The surface that the binder covers on NADPH-dependent 7-cyano-7-deazaguanine reductase, a bacterial enzyme, is a nonpolar patch on the strands, together with nearby loops and a helix that present positively charged side chains. The binder is a helical miniprotein of 71 residues. All structures and binding effects described here are computed, and none has been measured.

Target sequence: MKKEILEVFDNRFPDRDYTIEIVNPEFTSVCPKTGLPDFGTITISYIPDKVCIELKSLKYYYLEFRNAGIFYENVTNTILDHMVETLRPREITVTTEWKARGGITETVSVSWSACGD

Starting binder sequence: SRRARREALREKFRRYFPDMPDEYFEGLAEILDIFGGDVDAMLSEFAYLPERAGVDPAIFRRLLEELAALR

In the starting model, binder residues Y24, L28, I31, I34, F46 and L49 share the task of covering the target's L36, P37 and F39. Binder E30 and E45 form salt bridges with the target's R101 and R66, respectively. Changes always refer to the binder, and each variant is made from and compared with the current lead, initially the starting design.

## Variant 1: Y48F

Y48F is predicted to diminish binding. The tyrosine, in binder helix 4, only grazes the target's V30, P37 and N67, yet removing its hydroxyl leaves the binder with no reliably modelled position on the target. Such light contacts do not explain the result. The starting design remains the current lead.

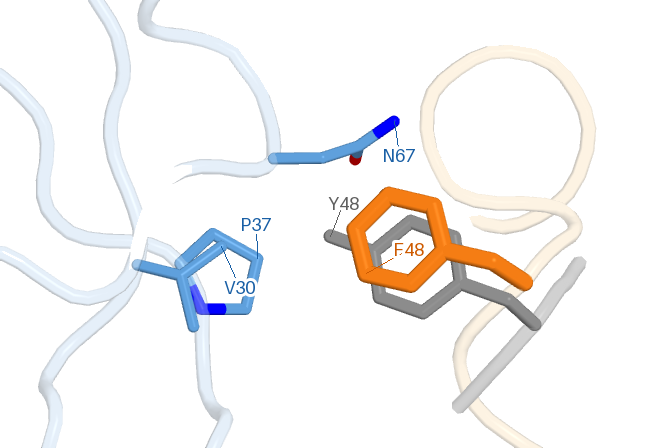
Y48F near target V30, P37 and N67, with the old side chain in gray, the new one in orange and target residues in blue. The close-ups each come from a single predicted structure, whose polar contacts are dashed; a bond that most other predictions lack is treated as absent in the text.

## Variant 2: I34Q/F35S/F46K

The combination I34Q/F35S/F46K is predicted to be severely damaging. In the current lead, I34 rests against the target's F39 and K99, F35 brushes target F39, and F46 covers target P37 and F39. The variant has no dependable docked structure. Surrounding an aromatic ring with polar groups probably sacrifices hydrophobic burial, though the changes cannot be judged separately.

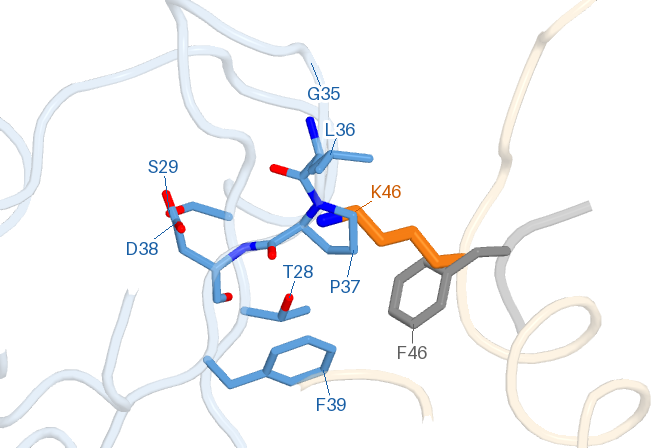
F46K, with the variant laid onto the earlier design's pose, near target T28, P37 and F39.

## Variant 3: L28T/I31M/F46L

A large loss of binding is predicted for L28T/I31M/F46L. The original residues together cover the target's L36, P37 and F39, and without them the model cannot place the binder with confidence. Methionine and leucine are still hydrophobic, so shape may matter here, although the polar threonine could also be responsible.

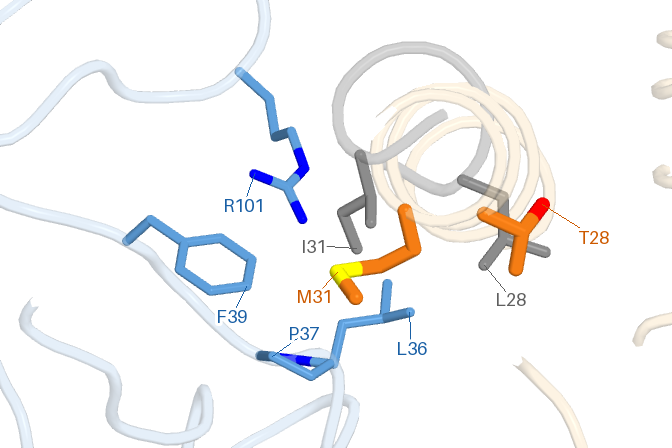
I31M and L28T beside target L36, P37, F39 and R101.

## Variant 4: M20D

M20D is predicted to be damaging. From a binder loop, methionine lies against the target's K33 and T34, whereas aspartate hardly reaches T34. Binder E23 picks up contact with that threonine, but this apparently does not compensate, in this setting, for losing the longer nonpolar side chain.

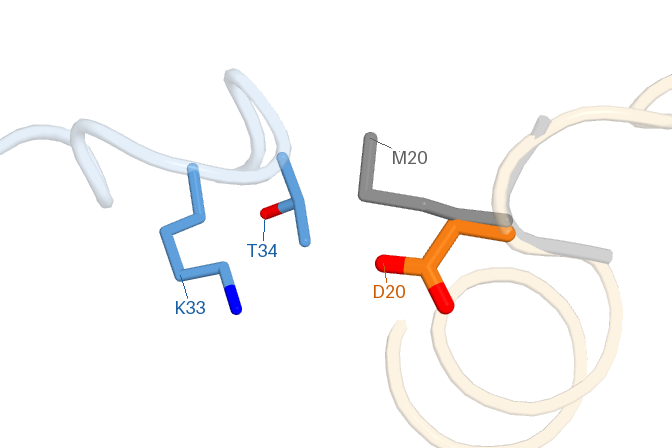
M20D next to target K33 and T34.

## Variant 5: I31V

I31V is predicted to boost binding. One carbon shorter than isoleucine, valine keeps hold of the target's P37 and F39 but gives up L36. Binder G27 gains a backbone hydrogen bond to target R101, suggesting that the smaller side chain lets helix 2 settle differently.

At the target's T34, binder P21 comes into contact, while Y24 loses its hydrogen bond to the backbone. Binder M20 leaves both K33 and T34. This variant becomes the current lead.

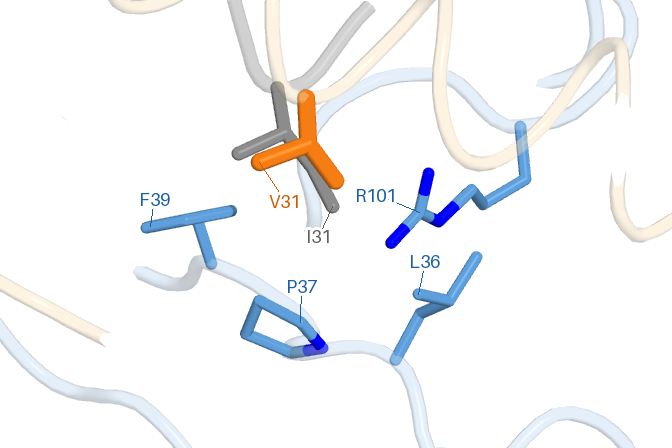
I31V among target L36, P37, F39 and R101.

## Variant 6: R3E/Y48W/R52N

Together, R3E/Y48W/R52N are predicted to diminish binding. Position 3 stays clear of the interface, and tryptophan meets the target's V30 and G35 more fully than tyrosine does. However, R52 lies along those same residues and hydrogen-bonds to the G35 backbone, while the shorter asparagine only skims target T34 and G35. The bond from binder G27 to target R101 also disappears. These losses may outweigh the added aromatic contact.

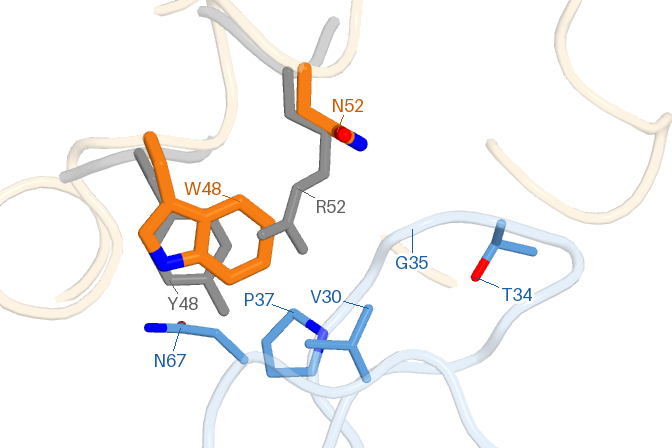
Y48W and R52N near target V30, T34, G35, P37 and N67.

## Variant 7: L28E

L28E is predicted to diminish binding sharply. Binder L28, in helix 2, sits against the target's L36, and with glutamate there no convincing complex emerges. The likely cause is the cost of stripping water from a carboxylate to set it against a hydrocarbon side chain.

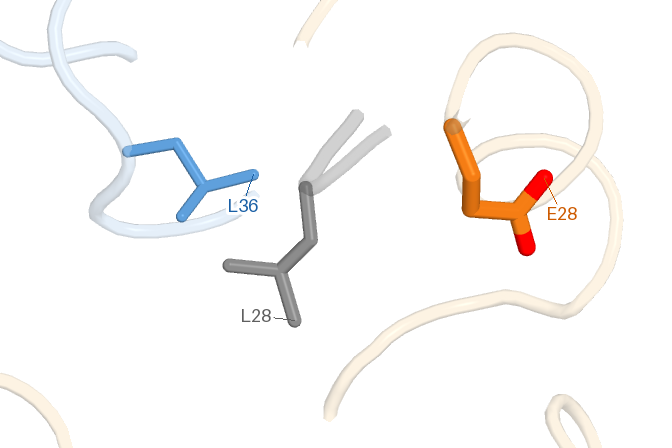
L28E, with the variant laid onto the earlier design's pose, beside target L36.

## Variant 8: A47P

A47P is predicted to be advantageous. Neither residue makes lasting contact with the target, so the effect is presumably indirect: proline restricts the backbone and may steady the loop before binder helix 4. Binder R52 trades the target's G35 for a hydrogen bond to the backbone of target N67, and Y24 gains contact with target T34. The current lead now carries I31V/A47P.

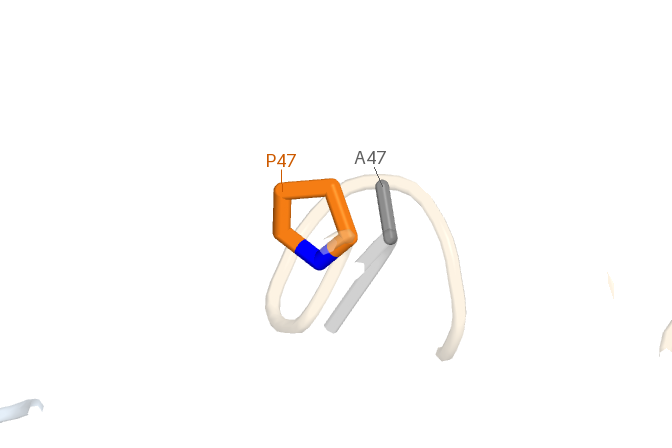
A47P, with no target residue close enough to be drawn.

## Variant 9: E23P/Y48L/L49I

For E23P/Y48L/L49I, the prediction is strongly diminished binding. Contact fades between position 23 and the target's T34, and between position 48 and target N67. Binder R52 also loses its bond to the N67 backbone. Isoleucine at 49 adds target P37 to the existing contact with L36, but an extra nonpolar contact is evidently not enough to offset the rest.

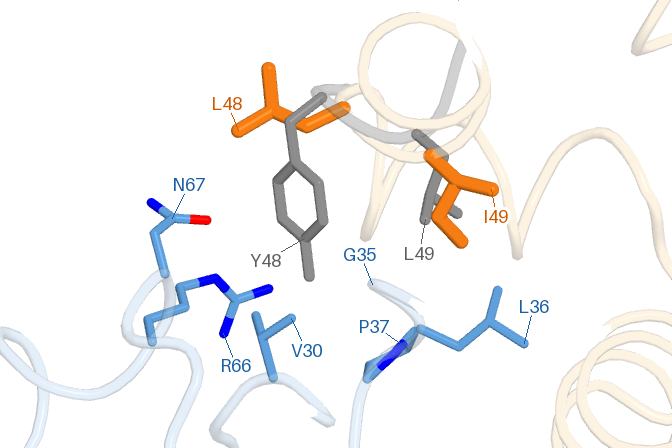
L49I and Y48L near target L36, P37 and N67.

## Variant 10: F35Y

F35Y is predicted to be tolerated, leaving binding about the same. Tyrosine lies properly against the target's F39, which phenylalanine only brushes. This end of the interface seems to have room for a hydroxyl, but the fuller contact brings no clear benefit by itself, and the current lead stays as it is.

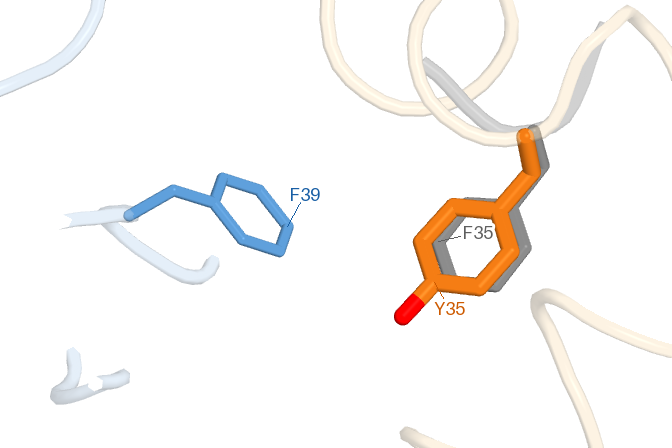
F35Y beside target F39.

## Variant 11: F35Y/Y48F/F60Y

A boost in binding is predicted for F35Y/Y48F/F60Y. Y35 again meets the target's F39, and F48 extends the tyrosine's contact with target N67 to V30 and R66. Position 60, in helix 5, has no regular target partner before or after. Elsewhere, binder F46 reaches target T28, L49 reaches target P37, and R52 gains another hydrogen bond to target N67.

Without its hydroxyl, ring 48 may sit more snugly. Yet Y48F alone is unfavorable in the starting design, so its value appears to depend on context, and the gain belongs to the set. All three changes enter the current lead.

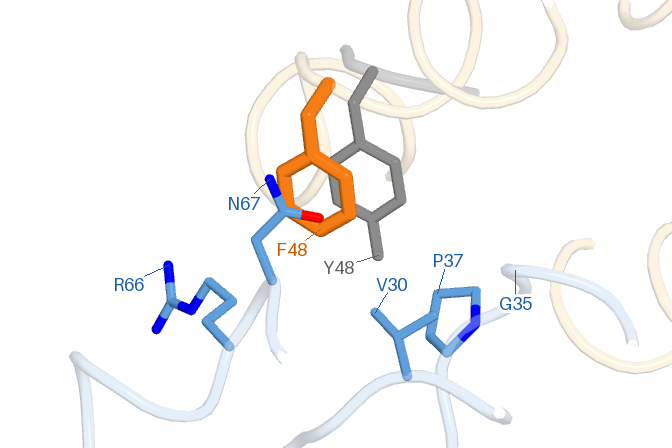
Y48F among target V30, G35, P37, R66 and N67.

## Variant 12: L28I/F48Y

L28I/F48Y is predicted to be highly damaging. Isoleucine preserves the contact with the target's L36, but the restored tyrosine only grazes target V30, G35, P37 and N67. The contacts just gained by binder F46, L49 and R52 vanish too. This fits a preference for phenylalanine at 48 in the current lead, although altered branching at 28 may contribute.

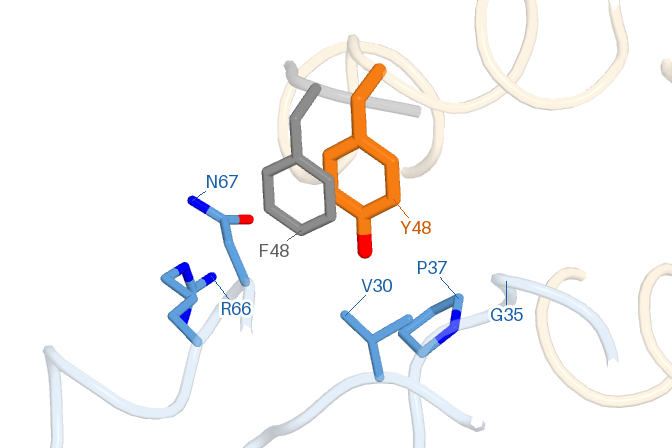
F48Y near target V30, G35, P37, R66 and N67.

## Variant 13: L28F/E45L/F46Y

With L28F/E45L/F46Y, binding is predicted to diminish greatly. The changes enlarge the side chain facing the target's L36, remove the charge paired with target R66, and add a hydroxyl to the ring covering target T28, P37 and F39. The binder's placement becomes too uncertain to show which matters most.

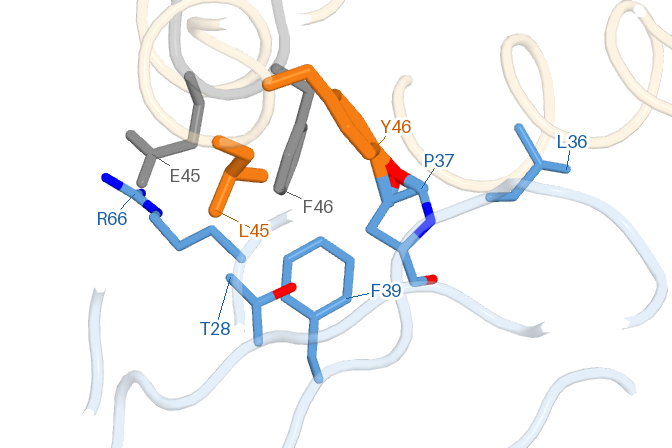
F46Y and E45L near target T28, P37, F39 and R66.

## Variant 14: P21A/E23T/I34A

The prediction for P21A/E23T/I34A is severe damage to binding. Positions 21 and 23 have only marginal contacts around the target's T34 to begin with. The clearest loss is at binder position 34, where isoleucine spans target F39 and K99 but alanine scarcely reaches K99. Reduced nonpolar coverage is a plausible cause, along with the loss of the bond between binder G27 and target R101.

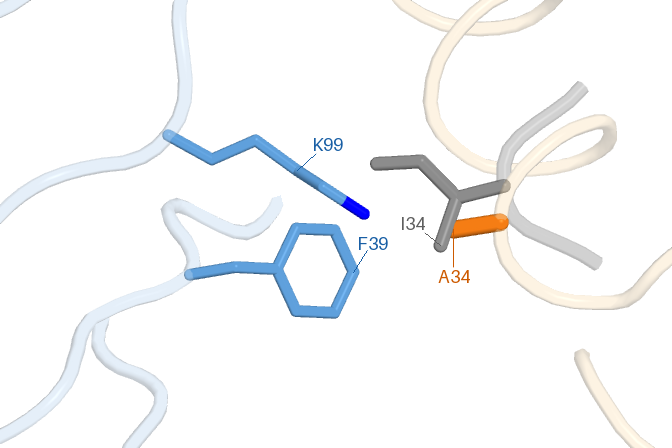
I34A next to target F39 and K99.

## Variant 15: M20D/E45D

M20D/E45D is predicted to be advantageous. Binder M20 no longer engages the target in the current lead, which may be why aspartate is acceptable here, unlike in variant 4. In helix 3, D45 trades the glutamate's salt bridge with target R66 for a faint contact. The contacts do not account for the gain, but they suggest that this bridge is dispensable. Both changes are carried forward.

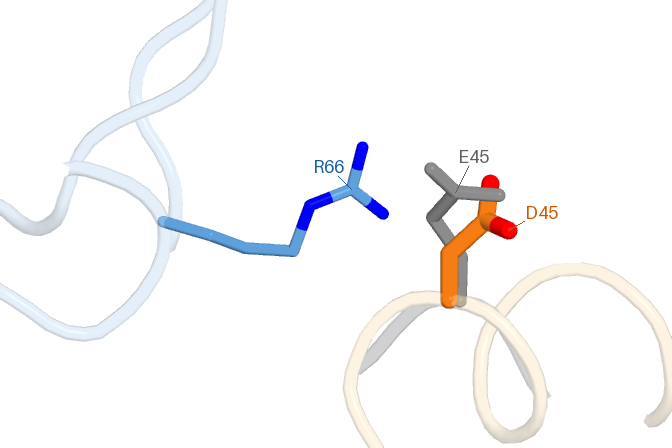
E45D beside target R66.

## Variant 16: Y60K

Y60K is predicted to diminish binding substantially. The tyrosine makes only glancing contact with the target's L36, and lysine makes none that persists. Binder F46 and F48 also lose target R66, and R52 loses target V30. The aromatic ring may therefore support the binder's own packing, holding other residues in position.

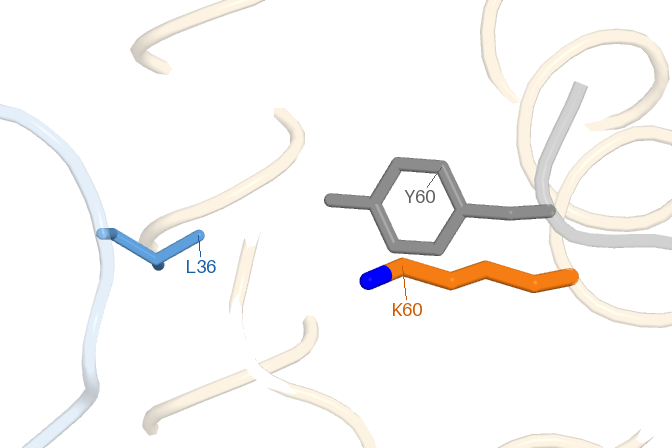
Y60K near target L36.

## Variant 17: E30D

Shortening an acidic side chain with E30D is predicted to be damaging. Binder E30 lies along the target's R101, forms a salt bridge with it and hydrogen-bonds to the backbone of target G102. Aspartate keeps the charge but none of these contacts, so the glutamate's reach appears to be what makes them possible.

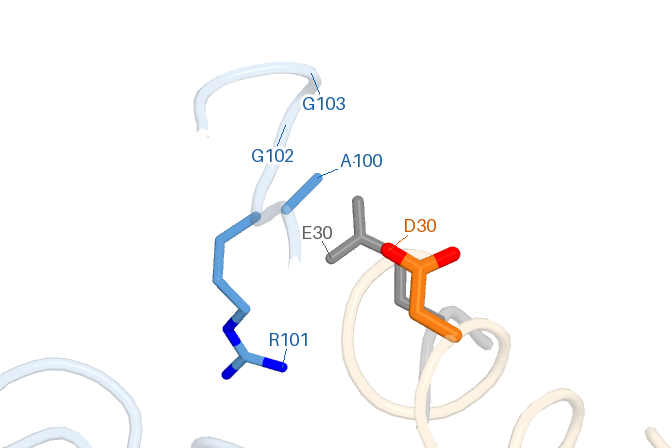
E30D facing target A100, R101, G102 and G103.

## Variant 18: F46Y

F46Y is predicted to diminish binding markedly. Tyrosine retains contact with the target's T28, P37 and F39 and even hydrogen-bonds to T28, but it loses target R66. Accommodating the hydroxyl may shift the ring or cost more in lost hydration than the new bond repays.

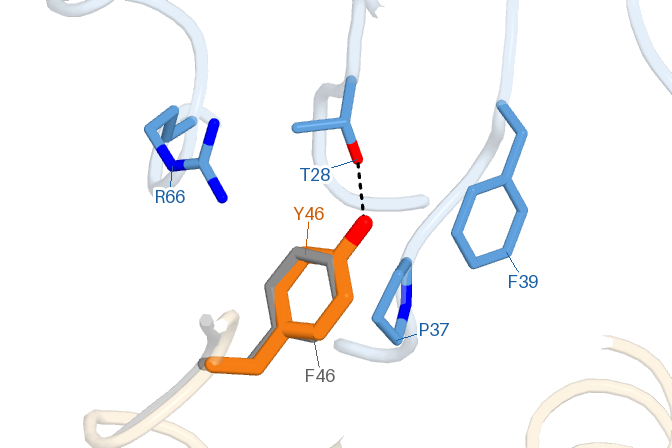
F46Y among target T28, P37, F39 and R66.

## What the target favors

The best design overall is variant 15, which carries M20D/I31V/F35Y/E45D/A47P/Y48F/F60Y. It is predicted to bind far better than the starting design, and its interface is modelled with confidence.

Final binder sequence: SRRARREALREKFRRYFPDDPDEYFEGLAEVLDIYGGDVDAMLSDFPFLPERAGVDPAIYRRLLEELAALR

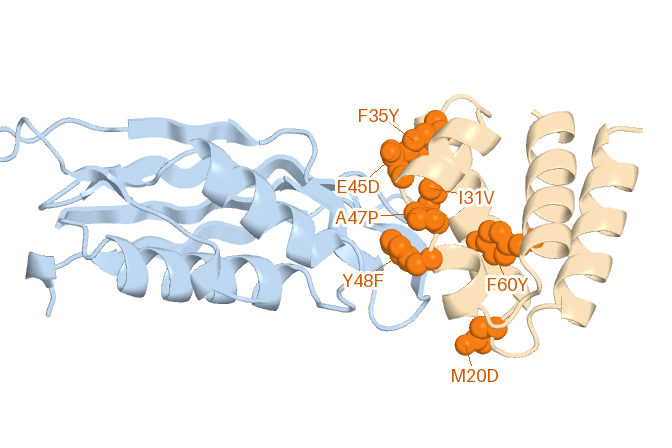
The whole final complex, with the target in pale blue, the binder in pale orange and side chains that differ from the start as orange spheres.

The predictions favor closely fitted nonpolar coverage of the target's L36, P37 and F39. On the binder, this means Y24 and L28 against L36, a compact valine at 31, isoleucine at 34, phenylalanine at 46 and leucine at 49. Either phenylalanine or tyrosine serves at 35. In the final context, phenylalanine at 48 suits the target's V30, R66 and N67.

The favored polar contacts come from long side chains: binder E30 reaches target R101 and G102, and binder R52 bonds to target N67. The backbone of binder G27 adds a bond to R101, while the salt bridge to target R66 appears optional. Behind the interface, the predictions favor proline at 47 and an aromatic residue at 60.

The changes they disfavor are a carboxylate at 28, a hydroxyl on ring 46, a shorter acid at 30 and lysine at 60. Polar or small residues at 34 and a shorter side chain at 52 also look risky, though they are seen only alongside other changes.